Q: What are the two sequences?

A: The target is a VRR-NUC domain-containing protein from Pseudomonadaceae: MASKAPLETQEQSNLIKWFRLQYRPIADCLFCIPNGSVLAGGVVARAKQMTRLKKEGLVVGVSDLFLMQPSCKYHGLFIEMKRKTGATVSEDQLKFIERAEKQGYKAVVCKGFEEAKDVIQDYLDVKG

The starting binder is a nanobody, numbered sequentially: EVQLVESGGGLVQAGGFLRLSCELRGSTSNSYFMAWFRQAPGKEREFVAGMGSTTEYAEFVKGRFTISRDNAKSTVYLQMSSLKPEDTAIYFCARGVGVSSDTSPGLYYYWGRGTQVTVSS

The two are predicted to dock like this:
């Protein structure tokens, strides 16, 4: 699994900050999921960390963020954060998205803060 | 589960027209980017047209094809006109995993089985 690009981390942080200001009553319902996208050290150190995380329940390909708020017919919203340009989506990420949808969750790849913001606003503004 | 069902392909004379349909089953969201790709024998799958927050066409379309969407029916259409023999291909419908356009087939997970379009000279 490749490490998450620094720009993707910044876009995610911006989204979290925005969400906490805009949806204060449910601020803690949007949270990150450990997925091994940012690991410290060299190749060997990262491999050891990944092995440990997998033993602790890490699912390869799991999305970066989850919004624990049902809306419309969905039980929640998974968001895979990507940088605005040059982004790729791995096969493991696509498989996770398929599994999430089969279980009644919405799962969306978002290229940057603005796209993720629009997805969240649309998700929360839909009548049940 | 998500399924894409294409229809409307067939044999047509050059200069003719066809309308392809892609019904999205098992999903009710109309926010995802939907795209048509095509693949001629011996060639790579290439982007034709897509629709989501914006509408995008490949340059070879040159106003000959129009993509449209009926969200109530969860259906995407490709209206093809001024067809040329080089448009002969299997046409695939694909649902993106995001809301913005992407012309790379590697960023699409859900694909239909395709519908053959054959344009005779």
């Amino acid at each position: 699994m490749a490490s998450k690009a620094p720009l993707e981390t910044q876009e995610q942080s911006n989204l979290i900050k925005w969400f906490r200001l805009q949806y204060r009553p449910i601020a803690d319902c949007l949270f990150c999921i450990p997925n091994g996208s940012v690991l410290a050290g060299g190749v060997v150190a990262r491999a050891k960390q990944m092995t440990r995380l997998k033993k602790e329940g890490l699912v390869v390909g799991v999305s970066d963020l989850f919004l624990m708020q049902p809306s419309c017919k969905y039980h929640g919203l998974f968001i895979e954060m990507k940088r605005k340009t040059g982004a790729t989506v791995s096969e493991d990420q696509l498989k996770f998205i398929e599994r999430a949808e089969k279980q009644g969750y919405k799962a969306v790849v978002c290229k940057g803060f603005e796209e993720a913001k629009d997805v969240i606003q649309d998700y929360l503004d839909v009548k049940g | 589960e998500v399924q894409l069902v294409e229809s409307g392909g067939g044999l047509v004379q050059a200069g003719g027209f066809l309308r392809l349909s892609c019904e999205l089953r098992g999903s009710t969201s109309n926010s995802y980017f939907m795209a048509w790709f095509r693949q001629a024998p011996g060639k790579e799958r290439e982007f034709v047209a897509g629709m989501g927050s914006t509408t995008e066409y490949a340059e070879f379309v040159k106003g000959r094809f129009t993509i449209s969407r009926d969200n109530a029916k969860s259906t995407v259409y490709l209206q093809m006109s001024s067809l040329k023999p080089e448009d002969t291909a299997i046409y695939f419908c694909a649902r993106g995993v995001g809301v913005s356009s992407d012309t790379s087939p590697g960023l699409y997970y859900y694909w239909g089985r395709g519908t053959q379009v054959t344009v005779s000279s």

Q: Where do they meet?

A: The target offers helical residues, including Leu94, Ile97, Glu98, Glu101, Glu115 and Val119, strand residues from Lys106 to Lys111, and nearby loops. The binder uses CDR3 (here, positions 95 to 110) and CDR1. All structures and binding outcomes are computed, not measured.

Q: Do p.Gly106Asn and p.Tyr109Val, in CDR3, cost us any binding?

A: No, predicted binding improves, and both are kept. Binder Val109 still packs against target Leu94 and Glu98, though tyrosine's hydrogen bond to Glu98 goes. Asn106, like the glycine, only grazes the target.

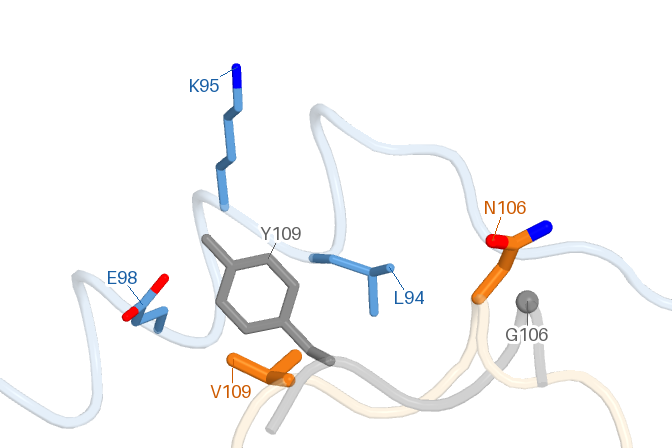
Mutations p.Tyr109Val and p.Gly106Asn near target Leu94, Lys95 and Glu98, with old side chains gray, new ones orange and target residues blue. Dashes in these pictures mark polar contacts in a single prediction; the description keeps to bonds found in a majority of the models.

Q: Does reverting with p.Asn106Gly damage the interface?

A: No, predicted binding holds. Either residue just brushes target Leu94, so the earlier gain probably comes from binder Val109. Asn106 stays.

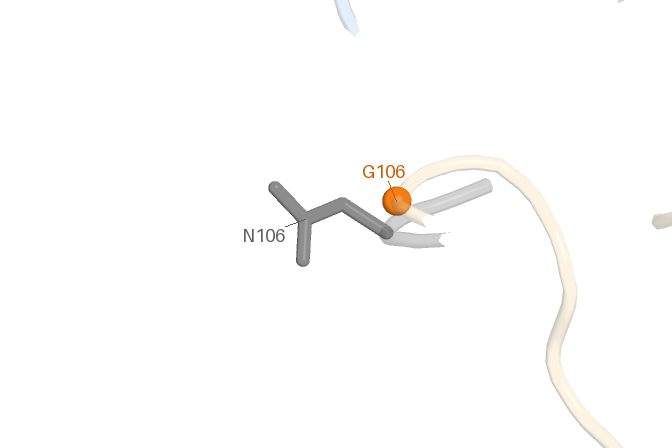
Mutation p.Asn106Gly, with no target residue close enough to draw.

Q: Do p.Ser29His in CDR1 and p.Ser101Lys in CDR3 strengthen or weaken the complex?

A: Neither, in the prediction, so they are dropped. Binder position 29 has no steady contact either way, and Lys101 gives up a backbone hydrogen bond to target Lys111 at no evident cost.

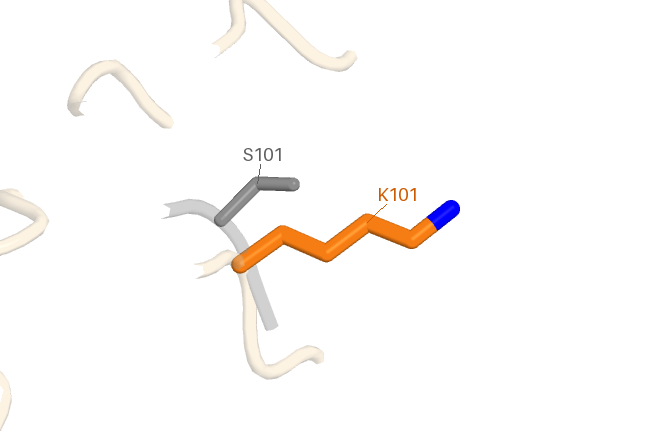
Mutation p.Ser101Lys, with no target residue in drawing range.

Q: Does the CDR1 variant with p.Gly26Asp and p.Tyr32Ser outperform the best design so far?

A: No, it is predicted to do far worse, with no reliable docking. Binder Gly26 only skims target Lys73, but Tyr32 hydrogen-bonds to target Glu101 and the Ala107 backbone and packs against Lys106 and Val108. Losing that ring is the likelier cause.

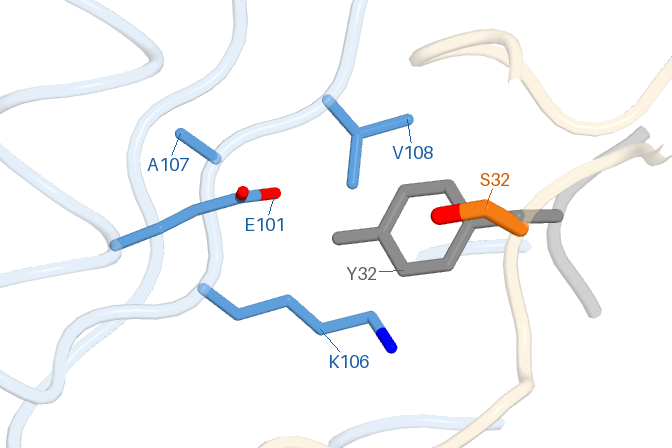
Mutation p.Tyr32Ser beside target Glu101, Lys106, Ala107 and Val108.

Q: Estimate whether p.Ser101Tyr with p.Leu107Trp improves, impairs or maintains binding.

A: It is predicted to improve binding, and both carry forward. Binder Leu107 packs only on target Val89, whereas tryptophan also covers Ala87, Thr88, Val109 and Lys111. Binder Tyr101 keeps the backbone bond to Lys111. The broad indole plausibly buries more surface, though neither mutation is tested alone.

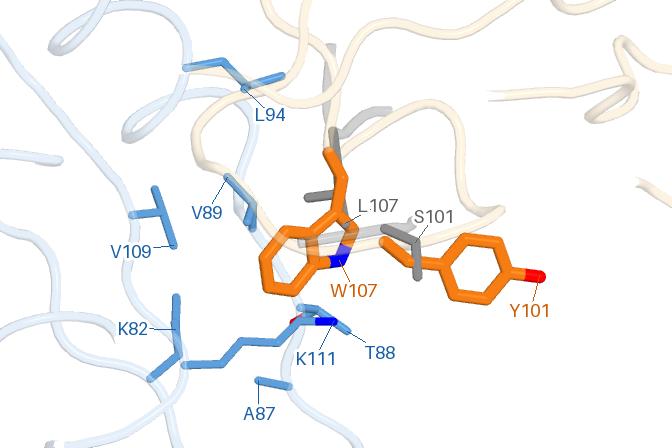
Mutations p.Leu107Trp and p.Ser101Tyr, with target residues including Ala87, Thr88, Val89, Val109 and Lys111.

Q: Is there a binding cost to p.Val97Arg with p.Asn106Pro?

A: Yes, a large predicted loss, leaving no credible pose. Binder Val97 packs on target Ile97 and Val109 and pairs with the latter's backbone, a poor setting for a long, charged arginine. Proline also removes binder Asn106's hydrogen bond to the target Val89 backbone, so either could be responsible.

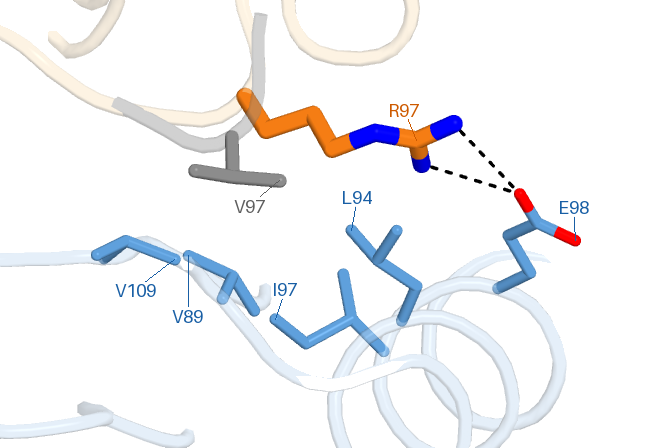
Mutation p.Val97Arg among target Val89, Leu94, Ile97, Glu98 and Val109.

Q: Can you tell me whether p.Gly96Ala harms the interface?

A: It is predicted to help, and is kept. Neither residue makes steady target contact. Binder Val99 gains packing on target Val119, while Trp107 loses target Ala87 and Thr88, and Ser100 stops packing on Lys111. The contacts offer no clear explanation; alanine may stiffen CDR3.

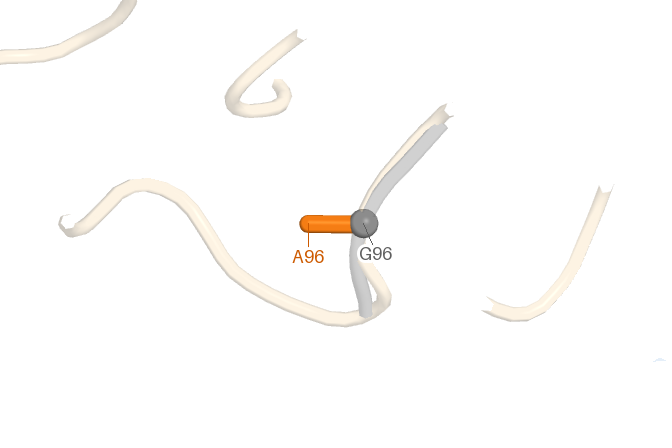
Mutation p.Gly96Ala, with no target residue near enough to show.

Q: Do p.Ser100Arg and p.Tyr101Asp strengthen or weaken the complex?

A: They weaken it greatly in the model. Yet binder Arg100 replaces a hydrogen bond to target Glu115 with a salt bridge, and Asp101 retains the backbone bond to target Lys111. The contacts don't account for the loss.

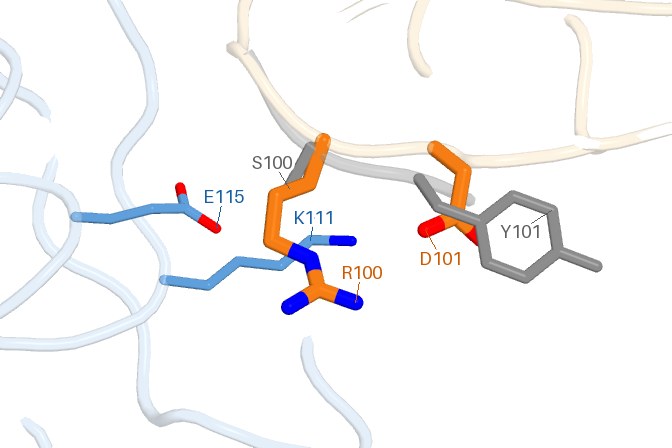
Mutations p.Ser100Arg and p.Tyr101Asp by target Lys111 and Glu115.

Q: Does p.Tyr101Leu with p.Tyr108Leu beat the best design so far?

A: No, they are predicted to perform alike, so both tyrosines stay. Binder Leu101 loses the bond to target Lys111, and Leu108 loses a glancing touch on target Leu94. Other contacts come and go, but neither ring seems essential.

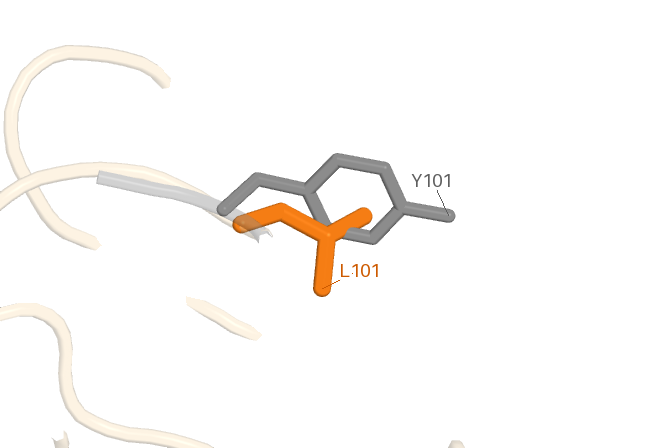
Mutation p.Tyr101Leu, with no target residue within drawing distance.

Q: What is your estimate for p.Asn106Val?

A: Predicted binding is severely impaired. Like asparagine, valine hardly touches target Val89 and Leu94, so direct contacts don't explain it. Its branched side chain may strain the binder loop.

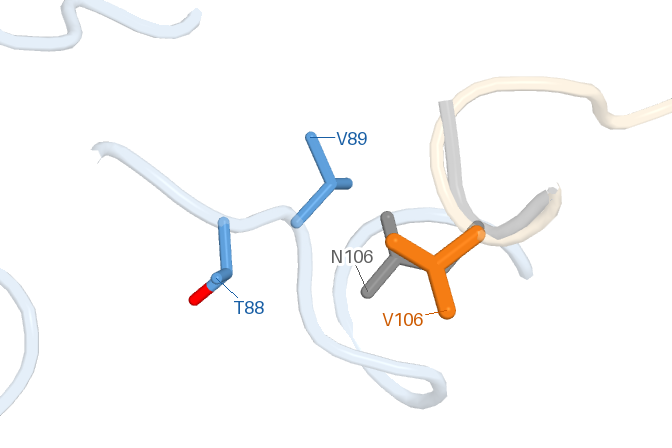
Mutation p.Asn106Val near target Thr88 and Val89.

Q: Does p.Asn106Met cost us anything?

A: Yes, predicted binding drops, although methionine trades those faint touches for packing on target Thr88. With glycine and asparagine tolerated, this position appears to suit small or polar residues over hydrophobic ones.

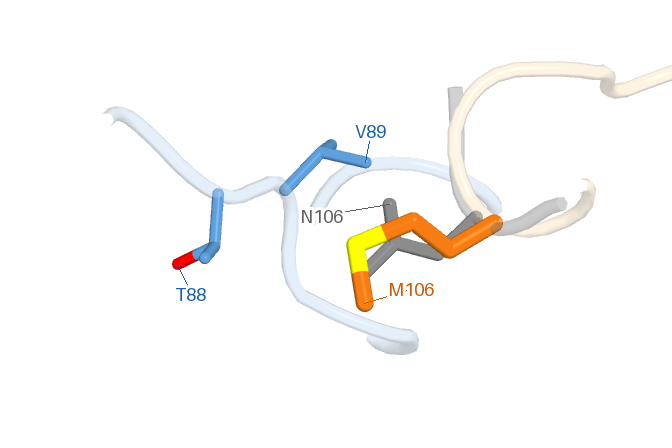
Mutation p.Asn106Met beside target Thr88 and Val89.

Q: Would p.Gly52Asn in CDR2, with p.Val109Tyr, damage the interface?

A: Yes, predicted binding suffers badly, and no dependable pose emerges. Binder Gly52 has no steady contact, while Val109 rests on target Leu94 and Glu98. The starting design accommodates tyrosine there, so the collapse may involve Asn52 or the since-altered CDR3.

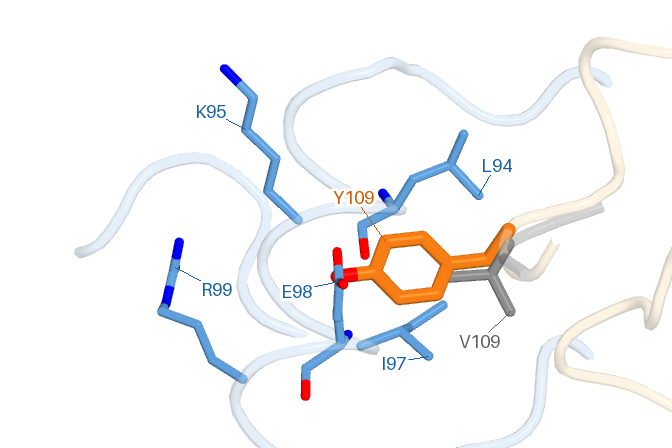
Mutation p.Val109Tyr laid onto the earlier pose, near target Leu94, Lys95, Ile97, Glu98 and Arg99.

Q: Does p.Tyr108Trp strengthen or weaken the complex?

A: Neither, by prediction, so Tyr108 stays. It scarcely reaches target Leu94, and tryptophan makes no steady contact, suggesting a peripheral position.

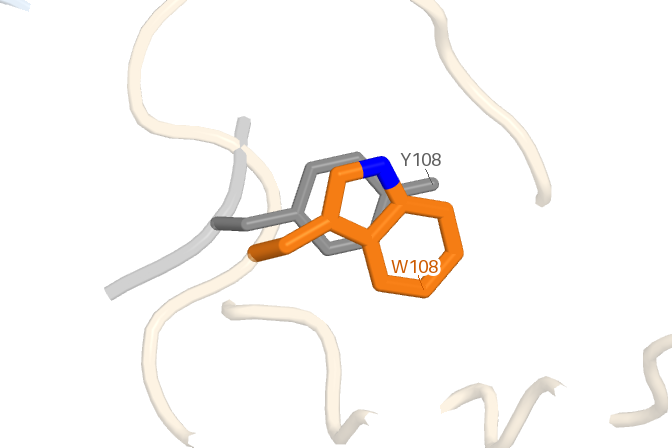
Mutation p.Tyr108Trp, with no target residue close enough to appear.

Q: Does the variant with p.Val99Leu and p.Tyr110Thr outperform the best design so far?

A: No, it falls far behind in the prediction. Binder Leu99 preserves packing on target Glu115 and Val119. Thr110, however, loses tyrosine's packing on target Glu98 and Glu101 and its hydrogen bond to Glu101, making it the stronger suspect.

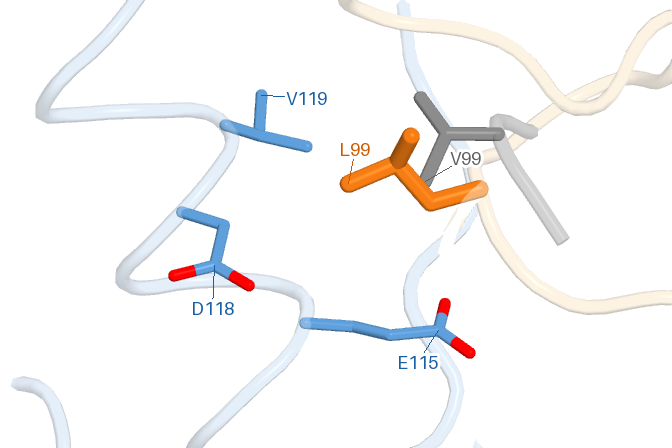
Mutation p.Val99Leu by target Glu115, Asp118 and Val119.

Q: How would you estimate p.Ser29Phe with p.Tyr32Ala?

A: Predicted binding is impaired. Binder Phe29 loses a backbone hydrogen bond to target Tyr74, and Ala32 loses all of tyrosine's contacts. Both variants lacking Tyr32 fare poorly, though each carries another mutation.

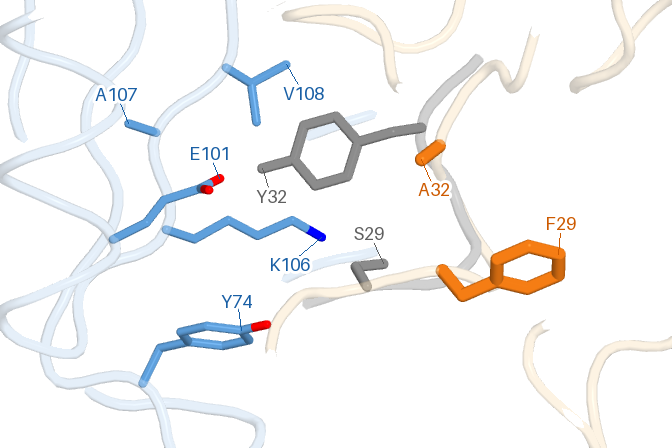
Mutations p.Tyr32Ala and p.Ser29Phe near target Tyr74, Glu101, Lys106, Ala107 and Val108.

Q: Do p.Arg95Tyr and p.Val109Ile cost any binding?

A: Yes, the predicted loss is large, with no trustworthy pose. Tyrosine cannot replace binder Arg95's salt bridge to target Glu101. That seems more disruptive than adding one carbon against target Leu94 and Glu98, but the effects aren't separated.

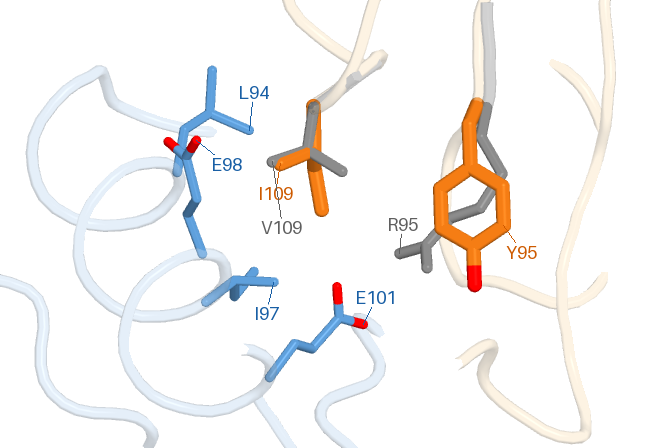
Mutations p.Val109Ile and p.Arg95Tyr laid onto the earlier pose, near target Leu94, Ile97, Glu98 and Glu101.

Q: Which design is best overall?

A: The one from step seven, carrying p.Gly96Ala, p.Ser101Tyr, p.Gly106Asn, p.Leu107Trp and p.Tyr109Val. It is predicted to bind far better than the start, with moderate confidence in its interface.

Its sequence is: EVQLVESGGGLVQAGGFLRLSCELRGSTSNSYFMAWFRQAPGKEREFVAGMGSTTEYAEFVKGRFTISRDNAKSTVYLQMSSLKPEDTAIYFCARAVGVSYDTSPNWYVYWGRGTQVTVSS

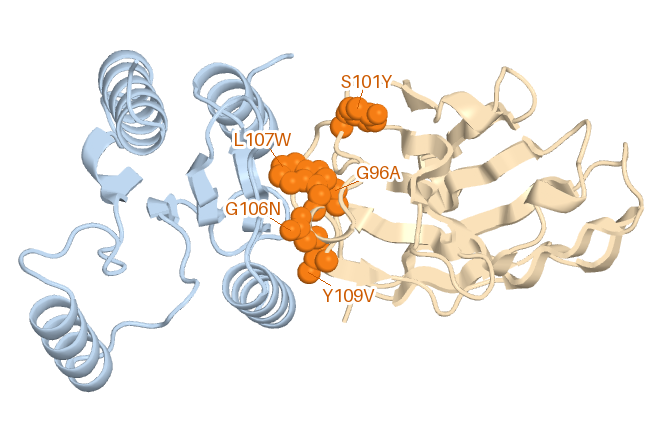
The final complex, target pale blue and binder pale orange, with side chains that differ from the start as orange spheres.

Q: What does this target want from a binder?

A: The predictions favor surrounding target Glu101 with a positive charge, binder Arg95, and two hydrogen-bonding rings, Tyr32 and Tyr110. They favor compact hydrophobic residues at binder 97 and 109, against target Ile97 and Leu94 respectively, and a broad aromatic at 107 over target Val89, Val109 and Lys111. Binder Val99 and Ser100 meet target Glu115, Asp102 pairs with target Lys111, and alanine beats glycine at binder 96.

They disfavor valine or methionine at binder 106. Paired mutations also caution against shrinking Tyr32 or Tyr110, replacing Arg95, putting a charge at 97, or combining Arg100 with Asp101.